The target was an ABM domain-containing protein from Cutaneotrichosporon, possibly a single domain of the full protein, with the sequence: MSFYVIASMRAVSAQAADELAVLFTACREHAEKHEPGTLQYQPVRDMQDPLKFKVFEQYAGPEAVAAHTKTDVYRALGRAGKTLFEGGSKGITIERFQAVDAKGKL

The starting binder was an antibody Fv, numbered here sequentially along each chain: VH: EVQLQQSGPELEKPGASVKISCKASGYDFTLSMMNWVKQSNGKSLEWIGNIYVDDDEISYNQKFKGRATLTVDKSSSTAYMQLKSLTSEDSAVYYCARGKLYRPGLDYWGQGTTLTVSS VL: DIQMTQSPASLSASVGETVTITCRASKNVYKFLAWYQQKQGKSPQLLVYNAFLLAEGVPSRFSGSGSGTQFSLKINSLQPEDFGSYYCQHGRDGKRTFGGGTKLEIK

Here is the predicted structure of the unmutated complex.
């Protein structure tokens, strides 16, 4: 069952945004090469506010999420959030979704 | 101002142990990691390990695993590196160096502690 | 473990010249690479982190570049105070390995 995540955060400064971009790019490259259960990992910047980021994520299931969260690049990003996110670790918003399927469940 | 003040020079015999301290000031000690680096002959730099102060997670260079022990005392903002079973190959300058939790750069270094191991 | 191969081991140049030092990683380290300068008898000082970002107070004549396994430090318009040793260091996976160093001698 596909599992979707949108993570949202804002960098404290332009310098912090540049540092986050390096971490996000490393996470994407790791996911593409080494995480078969991470079907999508796409960090993006807001076109109007370059300090705003979102990460569009898709996982094959709960086991894929667990594998992703055990990676060193994920841990580095989590540690970075303590100082690089507005609001620190609490400044991240995580929304979780399931695909709208043919059964029409909510 | 960030400062890392290391303990003074050590003279030891083979087989002994040594414990070097690194007192941090001028920043939030818990939002960083402390690294230890060995420099031999004023040239070769070897990473010994690091400790993440907020959760006490430790990583060691495999070469030093089992001989080096990294600890922190959060109440005194002090990091420690203990090295046991000393040999003459351990004669070197040892640095503590601060890193941010999420990037490779060691942005502040202690002054170094010279260890001499001789019979 | 990820090995770092740094070249050249030594380099002589005149004031005003541009020099480039290279570092190769045995595995992909993304942009998790740092450069340091060390003067004789002093602690290393951070020049560059994340492959291309200058540390605070570092002159703009220093620049870093690269990603993956190939990295360079460039020093434009070499100054007398730039002599000393230079080291690269990867920081992938919370581990760190230094290159063997480059001794830069000013003519």

The site was helical. On one side, target V22, L23 and A26 formed a hydrophobic patch beside Q15, D18 and E19, facing mainly the light-chain loops. On the other, target R75, R79 and K82 presented positive charge to an acidic CDR-H2. CDR-H3 reached both sides. All structures and binding outcomes described here are predictions, with no experimental measurement behind them. Each candidate was made from, and compared with, the best design up to that point, termed the working design.

Relative to the starting design, light-chain F32Y made the Fv a far poorer predicted binder. In CDR-L1, F32 had rested against target V22, L23 and A26, whereas the mutant could not be placed reliably on the target. The added hydroxyl may have been hard to accommodate on so nonpolar a surface.

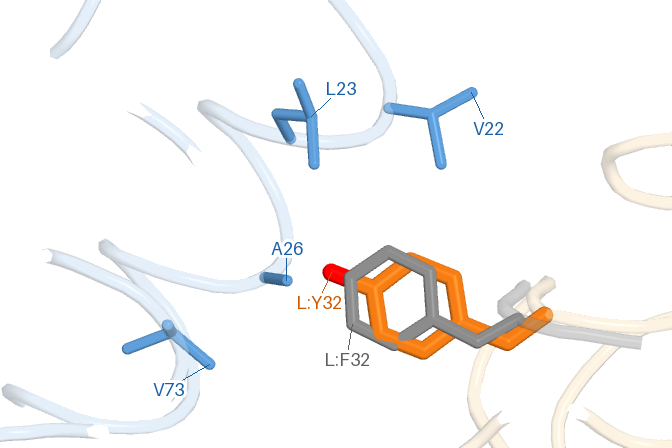
Light-chain F32Y with target V22, L23, A26 and V73, showing the old side chain in gray, the new one in orange and target residues in blue. In every panel, a dashed line is a polar contact in that particular model; the text counts only contacts that most of the models share.

When light-chain F32M was introduced, the modelled complex was much weaker, and its arrangement was again uncertain. Methionine is hydrophobic but flexible and lacks a flat ring. Together with the tyrosine result, this suggested that the patch required both the shape and the nonpolar character of phenylalanine.

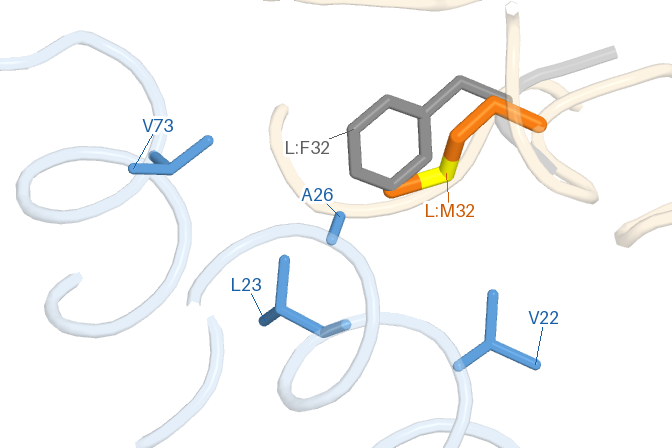
Light-chain F32M with target V22, L23, A26 and V73.

The heavy-chain D54Y mutation was classified as strongly affinity-reducing in the prediction. It removed the carboxylate through which this CDR-H2 position formed a salt bridge with target K82. No dependable binding mode emerged, so lost charge could not be separated from added bulk as the cause.

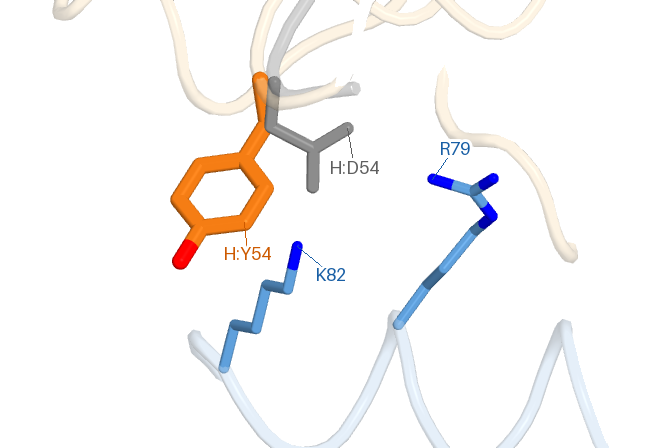
Heavy-chain D54Y, laid onto the earlier design's pose, with target R79 and K82.

The heavy-chain D55E variant was predicted to bind more strongly than the working design. Aspartate had paired with target R79, and glutamate, longer by a methylene, reached K82 as well, a plausible source of the gain. CDR-H3 also adjusted: heavy-chain L101 and Y102 met target A76, and Y102 exchanged its hydrogen bond to target E19 for one to T83. The mutation was carried forward.

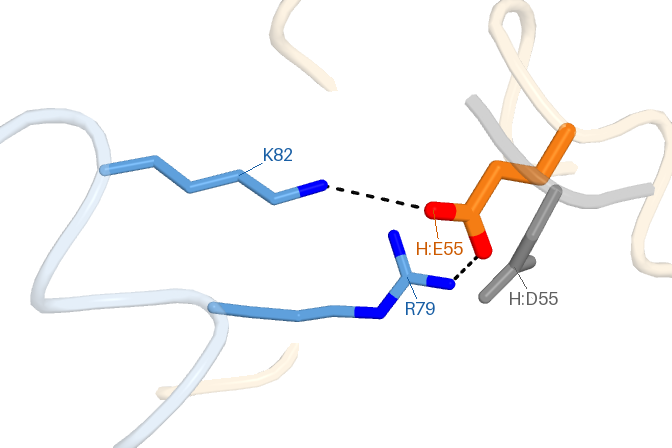
Heavy-chain D55E with target R79 and K82.

For predicted binding, light-chain L53M was highly beneficial. Leucine at this CDR-L2 position had contacted target D18, while methionine lay against both D18 and E19. Its long, unbranched chain probably followed their aliphatic portions more closely. Although heavy-chain L101 lost contact with target A76 and heavy-chain Y102 lost its hydrogen bond to T83, this candidate became the working design.

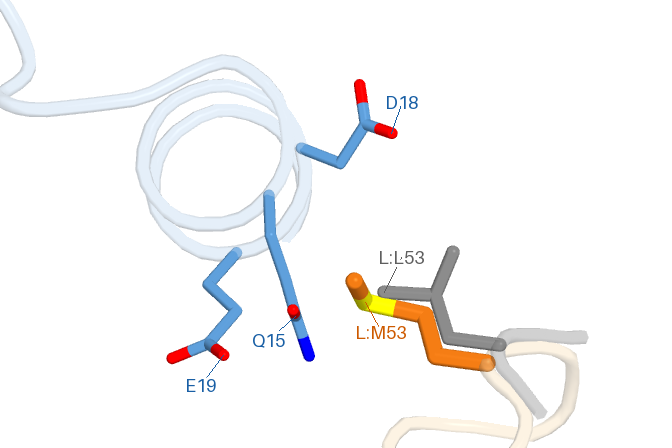
Light-chain L53M with target Q15, D18 and E19.

Light-chain N28L made the Fv a poorer binder in the model and was not retained. The CDR-L1 asparagine had only grazed target E29, and leucine leaned against target K33 instead. The new contact brought no net benefit, perhaps because this charged edge of the site suited a polar residue.

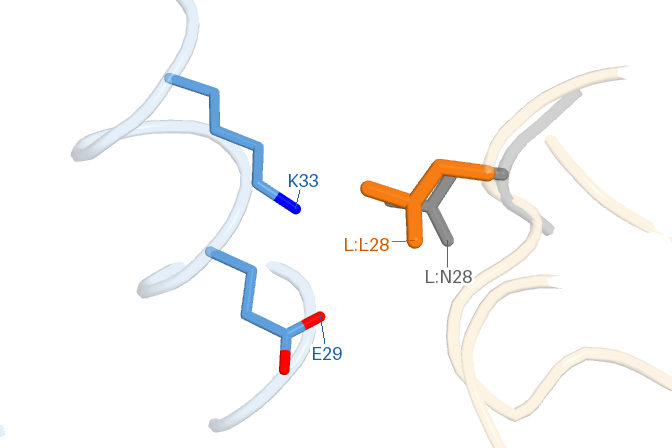
Light-chain N28L with target E29 and K33.

With heavy-chain E55Y, the computed complex was far weaker. Tyrosine still lay against target R79 and K82 and hydrogen-bonded to K82, but the glutamate's salt bridges were gone, as was the neighbouring bridge from heavy-chain D54 to K82. Packing and hydrogen bonding apparently could not substitute for negative charge here.

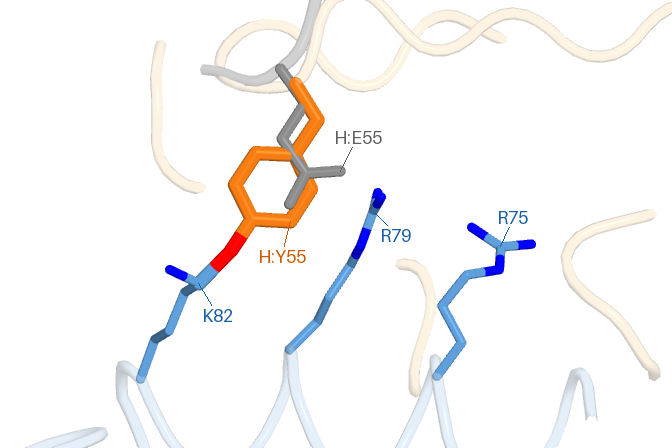
Heavy-chain E55Y with target R75, R79 and K82.

Light-chain Y49R fell into the strongly affinity-reducing class of predictions. This framework tyrosine had hydrogen-bonded to target Q15 and E19 while resting against E19. Arginine might in principle have paired with that glutamate, but the model could not settle on a bound arrangement.

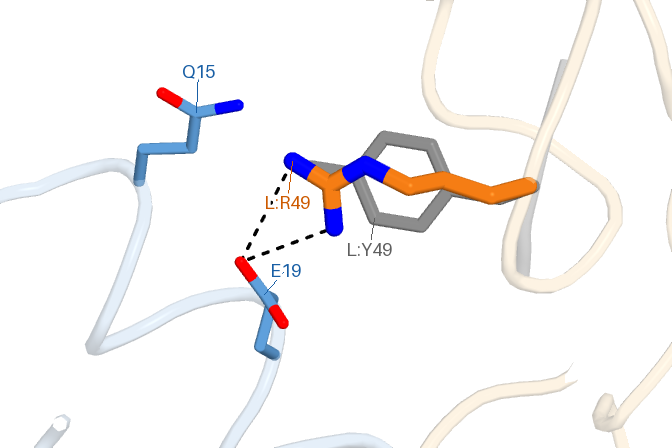
Light-chain Y49R with target Q15 and E19.

The heavy-chain Y102N variant was expected to bind about as strongly as the working design, which was kept. The CDR-H3 tyrosine had covered target L23, A76, A80 and L84. Asparagine retained A80 and L84 and hydrogen-bonded to E19, while heavy-chain L31 and L101 gained contacts with target T83 and K82, respectively. These gains may have offset the loss of the ring.

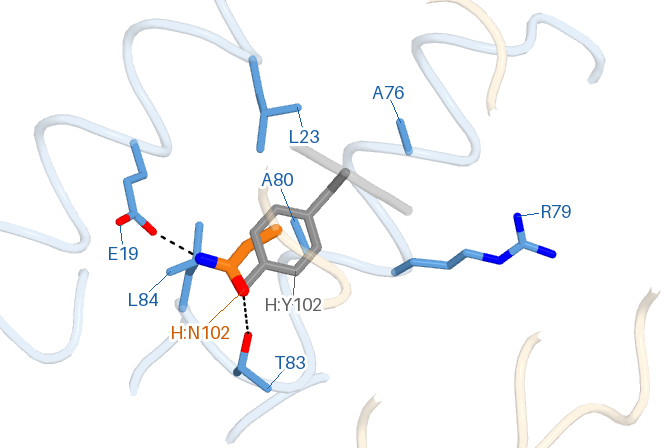
Heavy-chain Y102N with target E19, L23, A76, R79, A80, T83 and L84.

For modelled binding, heavy-chain D54M was severely detrimental. The salt bridge to target K82 disappeared, and methionine found no lasting contact in its place. Since tyrosine had also fared badly, the missing carboxylate was the simplest explanation for both results.

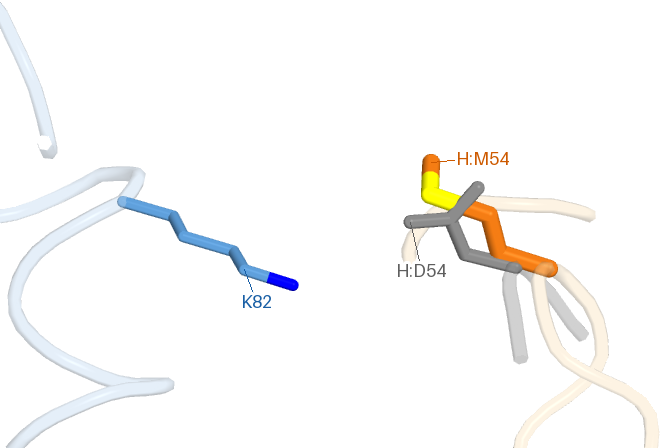
Heavy-chain D54M with target K82.

Relative to the working design, light-chain Y49Q yielded a much poorer predicted binder. Glutamine can form hydrogen bonds, but it kept none of the tyrosine's interactions with target Q15 and E19, possibly for lack of reach and rigidity. New contacts from heavy-chain L101 to target R75 and A76, and from heavy-chain Y102 to T83, did not compensate.

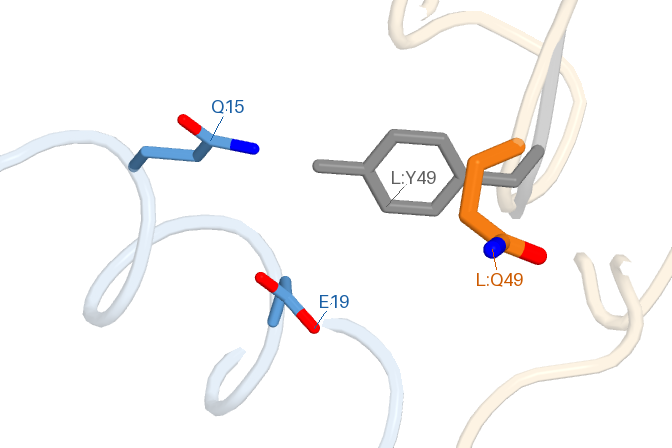
Light-chain Y49Q with target Q15 and E19.

When light-chain F52Y was introduced, the predicted strength of the complex was essentially no different, and the mutation was not adopted. The CDR-L2 phenylalanine had rested on target V22, whereas tyrosine only brushed D18 and V22. Close packing at this position therefore seemed to contribute less than at light-chain F32.

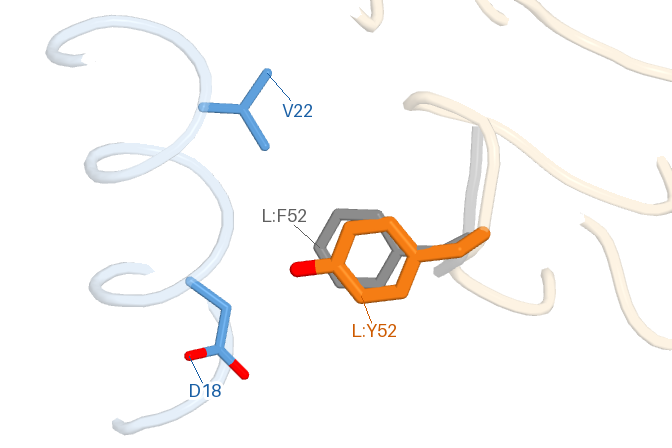
Light-chain F52Y with target D18 and V22.

The prediction classed light-chain Y49P as sharply affinity-reducing. Proline gave up the hydrogen bonds to target Q15 and E19 and made no sustained contact. Heavy-chain Y102 shifted from target L23 to E19, light-chain M53 met target Q15, and light-chain N50 left target V22. Proline may have strained the backbone, but all the replacements at position 49 lacked a rigid ring presenting a hydroxyl, the likelier common cause.

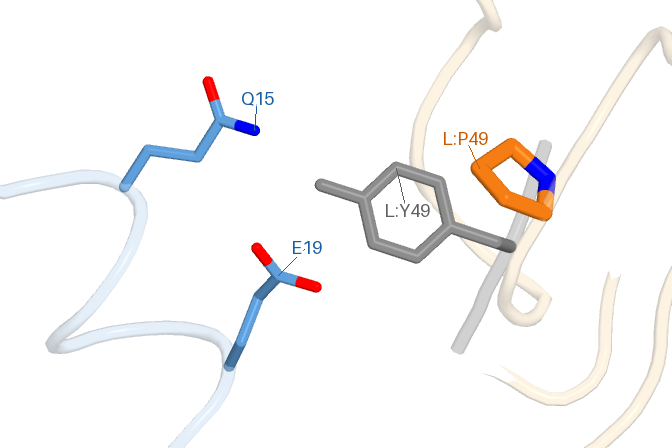
Light-chain Y49P with target Q15 and E19.

The heavy-chain L101E variant bound about as strongly as the working design in the computation, and leucine was kept. Glutamate lay against target R79 much as leucine had, without forming a salt bridge, and heavy-chain Y102 regained its hydrogen bond to target T83. An acid placed near the basic patch was evidently not enough in itself.

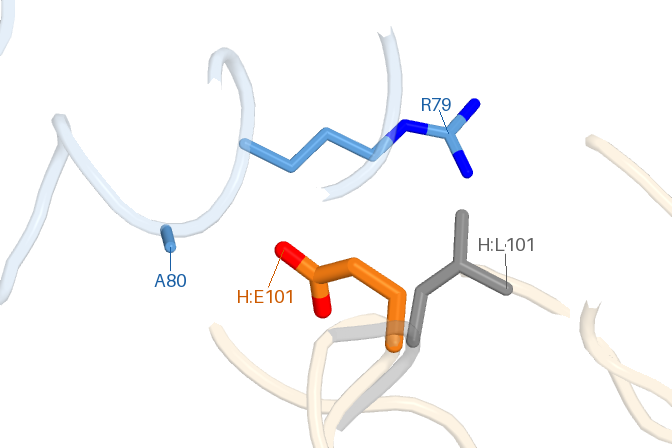
Heavy-chain L101E with target R79 and A80.

Light-chain G94D was beneficial for predicted binding and was carried forward. Neither glycine nor aspartate at this CDR-L3 position made a persistent contact with the target. However, light-chain R92 gained a salt bridge to target D72 and light-chain Y30 reached target H30, while light-chain K31 left target V22. The effect was presumably indirect, perhaps because replacing a flexible glycine altered the loop's conformation.

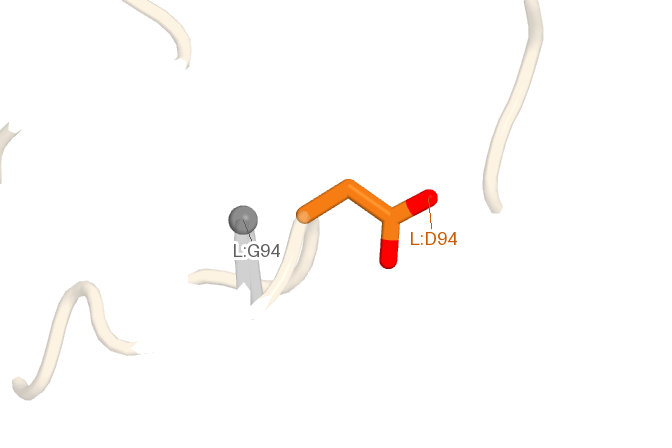
Light-chain G94D, with no target residue close enough to be drawn.

Light-chain M53I made the Fv a poorer predicted binder than the working design. Methionine had spanned target D18 and E19, but isoleucine only skimmed D18, and light-chain Y30 lost its contact with target H30. As with the original leucine, a shorter, branched side chain seemed unable to cover the same surface.

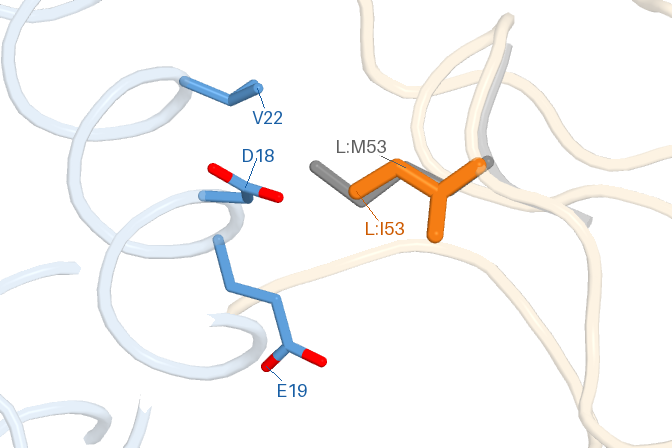
Light-chain M53I with target D18, E19 and V22.

The best design overall combined heavy-chain D55E + light-chain L53M + light-chain G94D. It had a confidently modelled interface and was predicted to bind far better than the starting Fv. Its sequence was: VH: EVQLQQSGPELEKPGASVKISCKASGYDFTLSMMNWVKQSNGKSLEWIGNIYVDEDEISYNQKFKGRATLTVDKSSSTAYMQLKSLTSEDSAVYYCARGKLYRPGLDYWGQGTTLTVSS VL: DIQMTQSPASLSASVGETVTITCRASKNVYKFLAWYQQKQGKSPQLLVYNAFMLAEGVPSRFSGSGSGTQFSLKINSLQPEDFGSYYCQHGRDDKRTFGGGTKLEIK

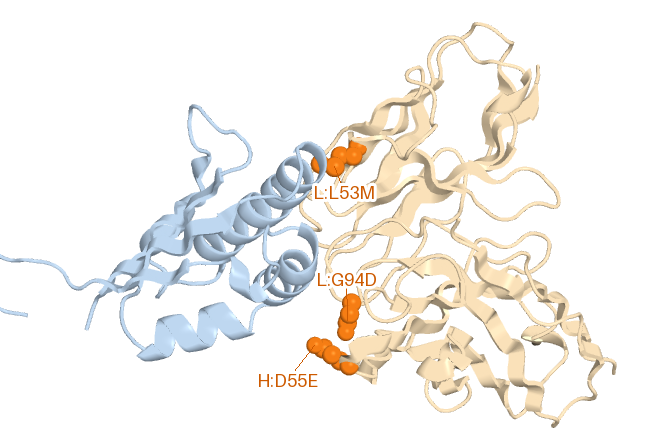
The whole final complex, with the target in pale blue, the binder in pale orange and side chains differing from the start as orange spheres.

Against the target's basic patch, the predictions favored an acidic CDR-H2. Heavy-chain D54 paired with target K82, and heavy-chain E57, which was never varied, paired with R75 and R79. Glutamate was preferred at heavy-chain 55, although its salt bridges were not evident in the final model, leaving its exact role uncertain. Uncharged replacements at heavy-chain 54 and 55 carried large predicted penalties.

Across the rest of the site, the predictions favored precise shape. They called for phenylalanine at light-chain 32 over target V22, L23 and A26, tyrosine at light-chain 49 to hydrogen-bond with Q15 and E19, and unbranched methionine at light-chain 53 along D18 and E19. Aspartate at light-chain 94 appeared to help indirectly, with light-chain R92 engaging target D72. Heavy-chain 101 and 102 and light-chain 52 tolerated the substitutions tried, without gain. By the same predictions, a binder should avoid replacing light-chain F32 or Y49, placing leucine at light-chain 28, or using a branched side chain at light-chain 53.